# Reading a nanobody interface on an ArsR family regulator

The target is a transcriptional regulator of the ArsR family from Sebaldella termitidis, and the sequence used may represent just one domain of it. Its binding site is mostly helical surface and a connecting loop, with hydrophobic side chains lying among charged ones.

Target sequence: MEQILGEKMINKKEITELAELFKIFSSETRLKILYLLIDTEMCVHDIAKLINMNQSAVSHQLAVLREAHLVRYERKGRVLFYSLKKSYVRKVLTQIIETKNSEVEK

The binder is a nanobody (VHH) that starts as: QVQLQESGGGLVQAGGSLRLSCVASGRISDDDYMVWFRQAPGKERKFVAAIQQEKPDYAESVKGRFTISRDNAKNTVHLQMNSLKPEDTAVYYCHSLNLDVLSRYWGKGTQVTVSS

Predicted structure:
């Protein structure tokens, strides 16, 4: 008997991890922060200016992203500079935009 | 679709000045950010300055030395760089950004080299 269940099953841990990731992506603010950090590094002050939010709100969102292992920071003097930690974030965000553009054209 | 073209880079001695320009092809909304980033080899692109409408913002490392401005009639953004230092050496990129619709465009960059 072919092990169809083994090949097509997503175990409970994998489903839970995927759901957690989508919860992170379900925030407009976190998506903007992640998108801004594609191919760049920025401190909280500059991120806050570009997304038009106060620094404490941006810091909170960056903490959530860091706990989810999506961003990292490097200290330079007294300032923390954030950048993307996971290379797939760039691909996911870029692919969503490209897919939406393709569907509009069709 | 927006294409961005930088110009004005070059070699200059420390203490000197350069003026970068970025011409946009296509319409850029006044609500879009026009941003300058710079990149040293092997590093990520770092924020330099931004302007939305008439309100500029600057990275701390360039405040007081650099001035960003926008010429809506020519669809152009400028970066006046004064009191240049060797650490300002980088490829400077023009960047157009609108986070409300997740659109972003990058120019091809222009090299700025500051010799001591």
């Amino acid at each position: 008997m072919e092990q169809i269940l083994g090949e097509k099953m997503i175990n409970k841990k994998e489903i839970t991890e995927l759901a957690e990731l989508f919860k992170i992506f379900s925030s407009e603010t976190r998506l903007k922060i992640l998108y801004l950090l594609i191919d760049t590094e920025m401190c909280v002050h500059d991120i806050a200016k570009l997304i038009n939010m106060n620094q404490s709100a941006v810091s909170h969102q960056l903490a959530v992203l860091r706990e989810a292992h999506l961003v990292r920071y490097e200290r330079k003097g007294r300032v923390l500079f954030y950048s993307l930690k996971k290379s797939y974030v760039r691909k996911v965000l870029t692919q969503i935009i490209e897919t939406k553009n393709s569907e509009v054209e069709k | 679709q927006v294409q961005l073209q930088e110009s004005g880079g070059g070699l200059v001695q420390a203490g000197g000045s350069l003026r970068l320009s970025c011409v946009a092809s296509g319409r850029i909304s006044d609500d879009d950010y026009m941003v300058w980033f710079r990149q040293a080899p092997g590093k990520e692109r770092k924020f330099v300055a931004a302007i939305q409408q008439e309100k500029p913002d600057y990275a701390e490392s360039v405040k007081g030395r650099f001035t960003i401005s926008r010429d809506n009639a020519k669809n152009t953004v400028h970066l006046q760089m004064n009191s240049l230092k060797p650490e300002d050496t980088a490829v400077y990129y023009c960047h157009s950004l609108n986070l409300d619709v997740l659109s972003r465009y990058w120019g091809k960059g222009t090299q700025v080299t500051v010799s001591s």

Residues are numbered sequentially along each chain, with no antibody numbering scheme. All structures and binding effects described here are computed predictions, and none has been measured.

In the starting model, the binder's CDR3 loop lies around target Tyr35, its framework meets the target loop at Thr40, Glu41 and Met42, and its CDR1 and CDR2 loops reach target Lys49. Each round makes one substitution in the parent sequence, meaning the best design so far, and is judged against it.

## CDR3 and the surface around target Tyr35

Round 1. What happens with alanine in place of binder Leu102?

Prediction: The design ranks worse. Leucine rests against target Tyr35 and Ile97 and makes a backbone hydrogen bond to Tyr35. Alanine keeps the bond but loses the packing, which suggests that its methyl group is too small to cover this hydrophobic surface.

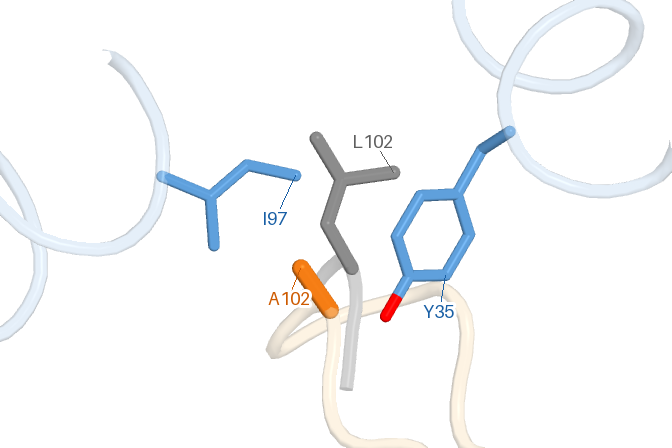
Alanine (new, orange) in place of binder Leu102 (old, gray), with target Tyr35 and Ile97 in blue. Dashes in these pictures mark polar contacts in a single prediction; a bond that most other predictions lack is treated as absent in the text.

Round 2. How does lysine fare in place of binder Leu102?

Prediction: It is expected to destabilize the complex greatly. The variant has no reliable pose, so its contacts cannot be read. A plausible cause is the cost of drawing a charged group out of water and into leucine's spot beside target Tyr35 and Ile97.

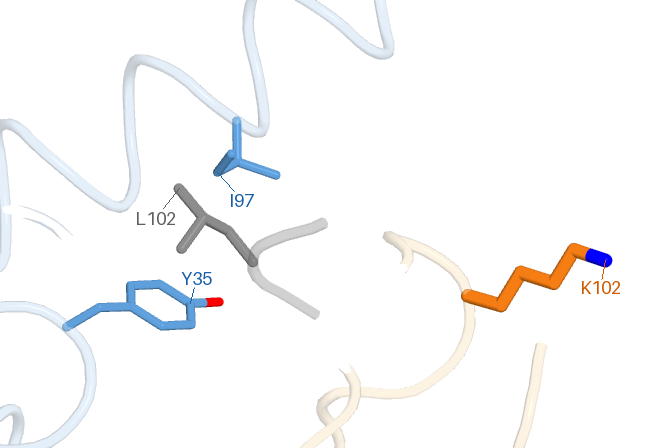
Lysine in place of binder Leu102, overlaid on the parent's pose, with target Tyr35 and Ile97.

Round 3. What does glutamate do in place of binder Leu99, also in CDR3?

Prediction: The effect is strongly negative. Leucine nestles against target Lys32, Tyr35 and Ile51, whereas the glutamate variant cannot be placed with confidence. A carboxylate could in principle pair with Lys32, but this spot seems to call for nonpolar contact, which even a lysine offers along its carbon chain.

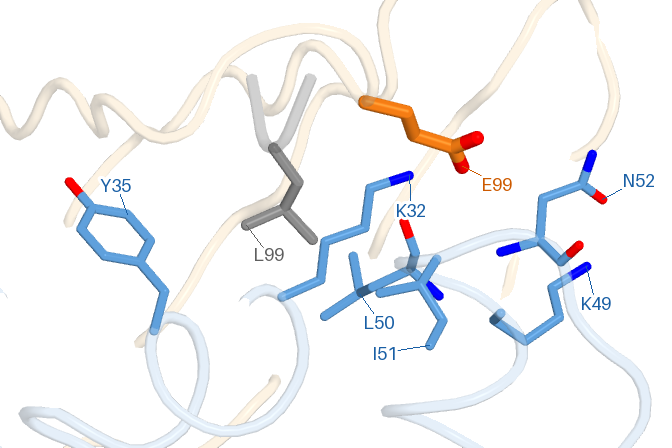
Glutamate in place of binder Leu99, with target residues including Lys32, Tyr35 and Ile51.

Round 4. What follows from valine in place of binder Leu102?

Prediction: The modelled interface deteriorates sharply. Valine still touches target Tyr35 but loses the backbone hydrogen bond to it and the contact with target Ile97. Elsewhere, binder Tyr33 loses its hydrogen bond to the backbone of target Lys49. Valine is shorter and branches next to the backbone, so it may shift how the binder sits.

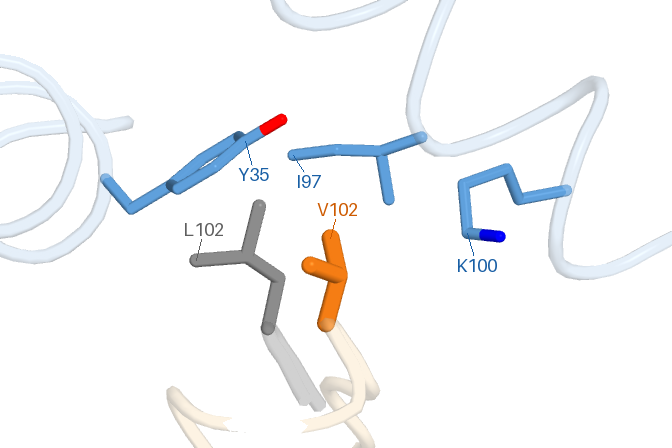
Valine in place of binder Leu102, with target Tyr35, Ile97 and Lys100.

Round 5. How does the design respond to asparagine in place of binder Leu99?

Prediction: It ranks far worse. No trustworthy pose emerges to compare with leucine's packing against target Lys32, Tyr35 and Ile51. Asparagine is neutral and roughly leucine's shape, so polarity appears to be costly here even without a charge.

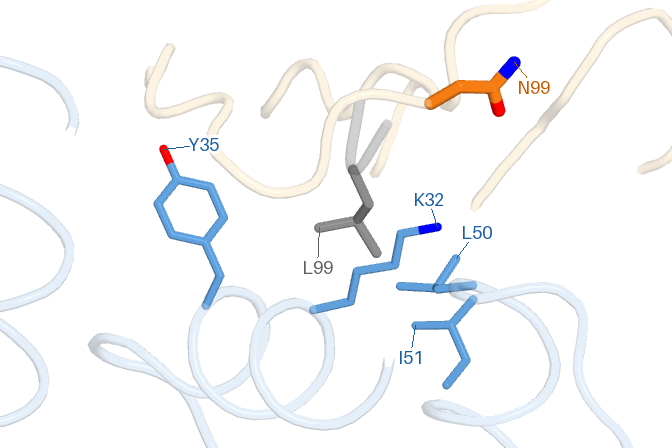
Asparagine in place of binder Leu99, overlaid on the parent's pose, with target Lys32, Tyr35, Leu50 and Ile51.

Round 6. What about asparagine in place of Arg104 in the binder's CDR3?

Prediction: This substitution is predicted to be very harmful. Arginine lies against target Tyr35 and Ile38 and hydrogen-bonds to the backbone of both. Asparagine makes only a backbone hydrogen bond to Tyr35, probably for lack of reach. A new backbone bond between binder Arg45 and target Asp39 does not make up the difference.

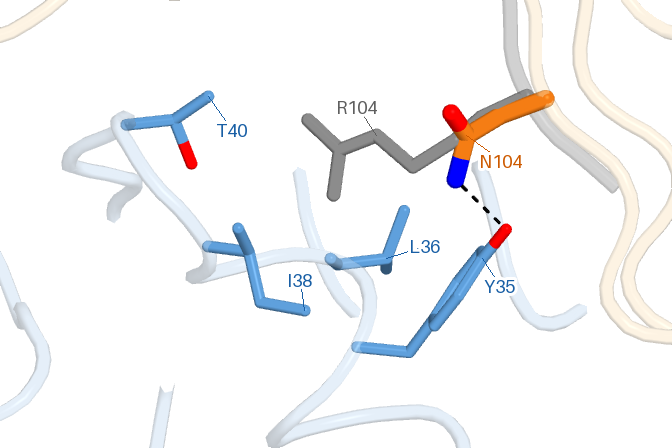
Asparagine in place of binder Arg104, with target Tyr35, Leu36, Ile38 and Thr40.

Round 7. How does isoleucine, an isomer of leucine, do in place of binder Leu102?

Prediction: The variant ranks worse, so the starting design remains the parent sequence. Like valine, isoleucine touches target Tyr35 but loses the backbone bond and the contact with target Ile97. Binder Arg104 also stops packing against target Ile38, while binder Arg45 gains a backbone bond to target Asp39. Since size is unchanged, the position of the branch likely matters.

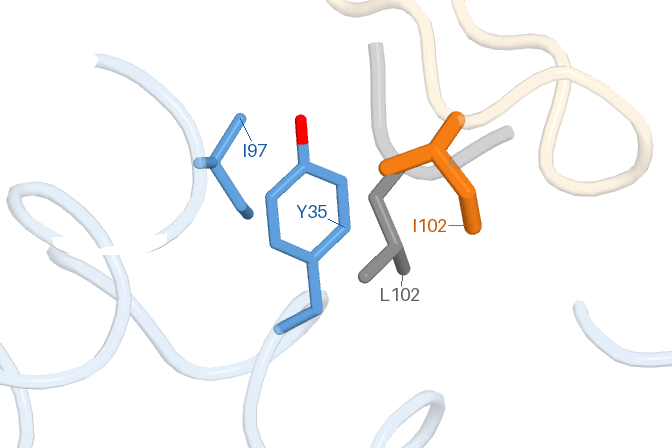
Isoleucine in place of binder Leu102, with target Tyr35 and Ile97.

## CDR2 and CDR3 along the target helices

Round 8. What comes of histidine in place of Asp57 in the binder's CDR2?

Prediction: The modelled interface improves, and His57 enters the parent sequence. Aspartate forms a salt bridge with target Lys49. Histidine gives that up, stays against Lys49 and adds a hydrogen bond to target Asp46. The gain may come from offering Asp46 a hydrogen-bond donor while removing a negative charge from its neighborhood.

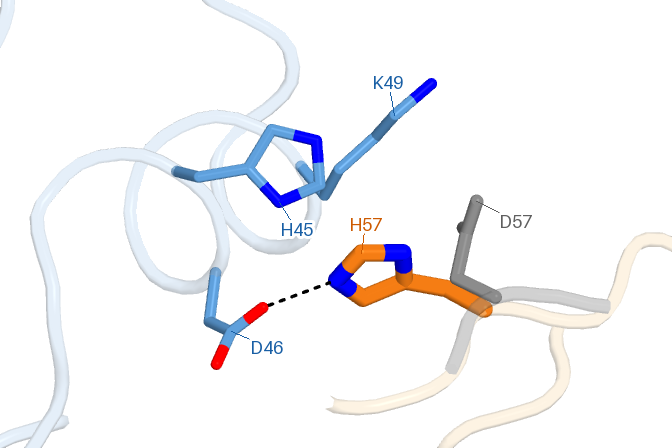
Histidine in place of binder Asp57, with target His45, Asp46 and Lys49.

Round 9. With His57 present in the binder, what does glutamate do in place of its Leu99?

Prediction: It is expected to destabilize the complex severely, as before. In this parent, leucine contacts target Lys32, Tyr35, Leu36 and Ile51, and the variant again has no dependable pose. The CDR2 change apparently does not offset the cost of a charge in this patch.

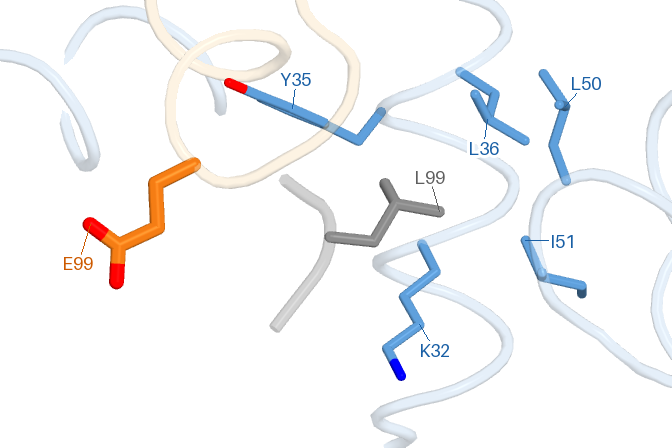
Glutamate in place of binder Leu99, overlaid on the parent's pose, with target residues including Lys32, Tyr35, Leu36 and Ile51.

Round 10. What is the effect of threonine in place of Ser103 in the binder's CDR3?

Prediction: The design ranks about the same, and serine stays. Serine only grazes target Tyr35, while threonine makes a backbone hydrogen bond to it. Binder Arg45 gains a backbone bond to target Asp39, and binder Leu102 and Arg104 reach target Lys100 and Ile97, respectively. These added contacts do not explain the unchanged ranking.

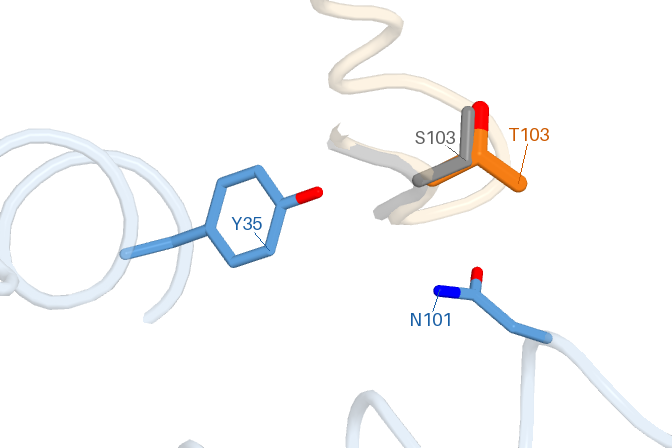
Threonine in place of binder Ser103, with target Tyr35 and Asn101.

Round 11. How does tyrosine compare in place of binder His57?

Prediction: The effect is about neutral, and histidine is retained. Tyrosine keeps the hydrogen bond to target Asp46 and the contact with Lys49, adds a bond to target His45, and leans on both His45 and Asp46. Losses in CDR3 may cancel these gains, as binder Leu97 loses its packing against target Tyr35 and binder Arg104 loses a backbone bond to it.

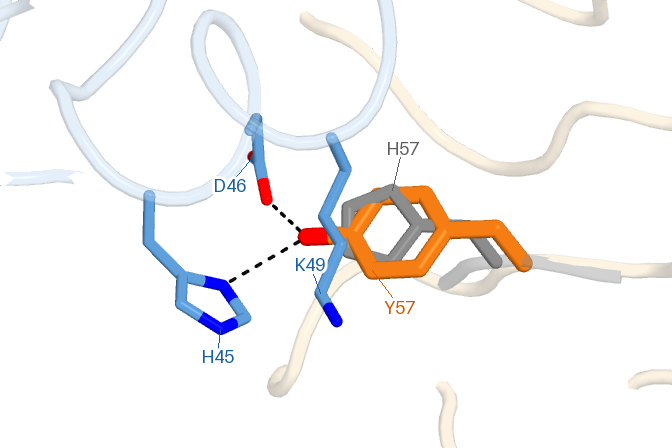
Tyrosine in place of binder His57, with target His45, Asp46 and Lys49.

Round 12. What happens with proline in place of binder Leu99?

Prediction: The modelled interface deteriorates. Proline keeps the contact with target Lys32 but loses Tyr35, Leu36 and Ile51. Its compact ring probably cannot span the patch and may constrain the loop. Being nonpolar could explain why it costs less than glutamate or asparagine.

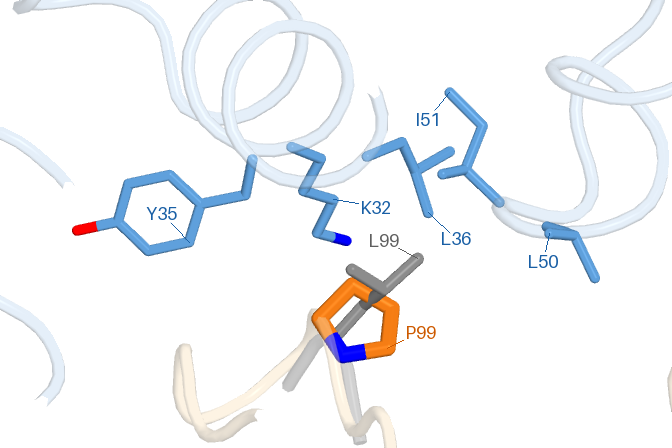
Proline in place of binder Leu99, with target Lys32, Tyr35, Leu36, Leu50 and Ile51.

Round 13. What does glutamate do in place of Tyr58 in the binder's CDR2?

Prediction: The variant ranks far worse. Tyrosine only brushes target Asp46, and glutamate makes no lasting target contact, so local contacts explain little. Farther away, binder Phe37 loses its packing against target Met42, as do binder Glu44 and Lys46 against target Glu41, although binder Arg104 gains a salt bridge to target Asp39. The tyrosine may support the framework surface that meets the target loop.

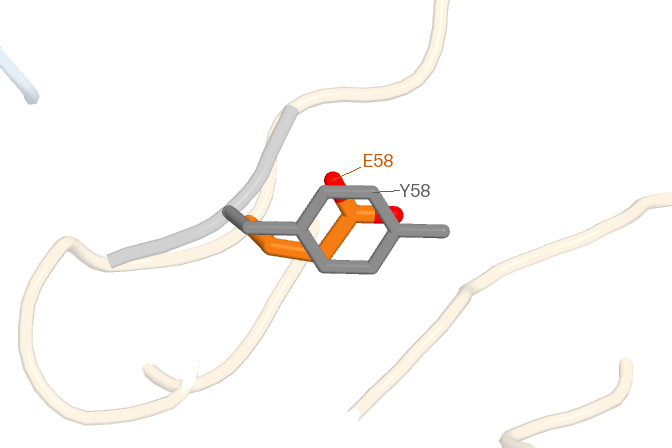
Glutamate in place of binder Tyr58, with no target residue near enough to be drawn.

## Polar positions in CDR3 and CDR1

Round 14. How does arginine fare in place of binder Ser103?

Prediction: It is predicted to be helpful, and Arg103 joins His57 in the parent sequence. Serine's glancing contact with target Tyr35 becomes a backbone hydrogen bond. Threonine makes that bond too without ranking better, so the bond alone does not explain the gain. Arginine's charge or its influence on loop shape may contribute.

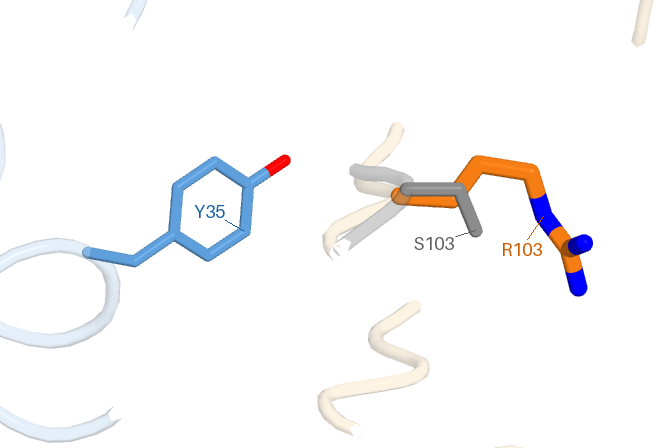
Arginine in place of binder Ser103, with target Tyr35.

Round 15. What follows from serine in place of Asp100 in the binder's CDR3?

Prediction: The substitution is predicted to be harmless but brings no gain, so it is not kept. Aspartate's salt bridge with target Lys32 disappears, and serine finds no steady partner on the target. The bridge may be worth little because water competes for both charges.

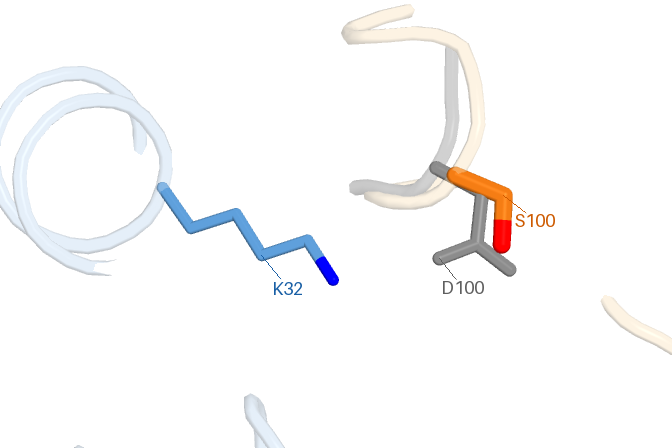
Serine in place of binder Asp100, with target Lys32.

Round 16. What about threonine in place of Asp32 in the binder's CDR1?

Prediction: The ranking is essentially unchanged, and aspartate stays. Neither residue holds a consistent contact with the target, which fits that result. Binder Arg103 gains a hydrogen bond to target Asn101, with no evident benefit.

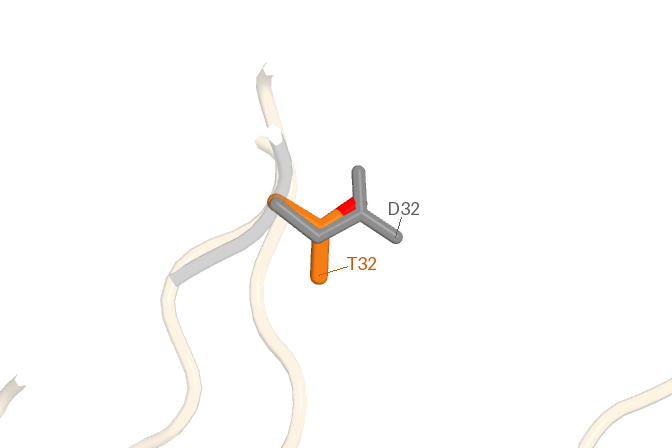
Threonine in place of binder Asp32, with no target residue near enough to be drawn.

## The whole interface

The best design carries histidine in place of Asp57 and arginine in place of Ser103. It ranks far better than the start, and its interface is predicted with confidence.

Its sequence is: QVQLQESGGGLVQAGGSLRLSCVASGRISDDDYMVWFRQAPGKERKFVAAIQQEKPHYAESVKGRFTISRDNAKNTVHLQMNSLKPEDTAVYYCHSLNLDVLRRYWGKGTQVTVSS

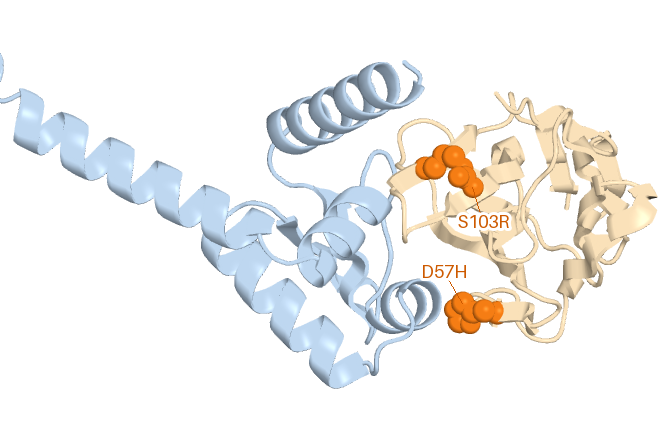
The final complex, with the target in pale blue, the binder in pale orange and the side chains of binder His57 and Arg103 as orange spheres.

The predictions favor a binder that covers the surface around target Tyr35 with leucines at positions 99 and 102, and with a long arginine at 104 that reaches the target backbone. At binder position 57, they favor histidine or tyrosine, both able to hydrogen-bond to target Asp46, over aspartate. Arginine is preferred at 103 and tyrosine is worth keeping at 58, though direct contacts account for neither preference well.

Binder Tyr33 and framework residues Phe37, Glu44 to Phe47 and Trp106 supply much of the remaining modelled interface, but their preferences are untested. Binder positions 32 and 100 each tolerate the small polar replacement tried.

The changes to avoid in the binder, according to the predictions, are polar residues or proline at 99, a shorter side chain, lysine or a branch next to the backbone at 102, a short amide at 104, and glutamate at 58.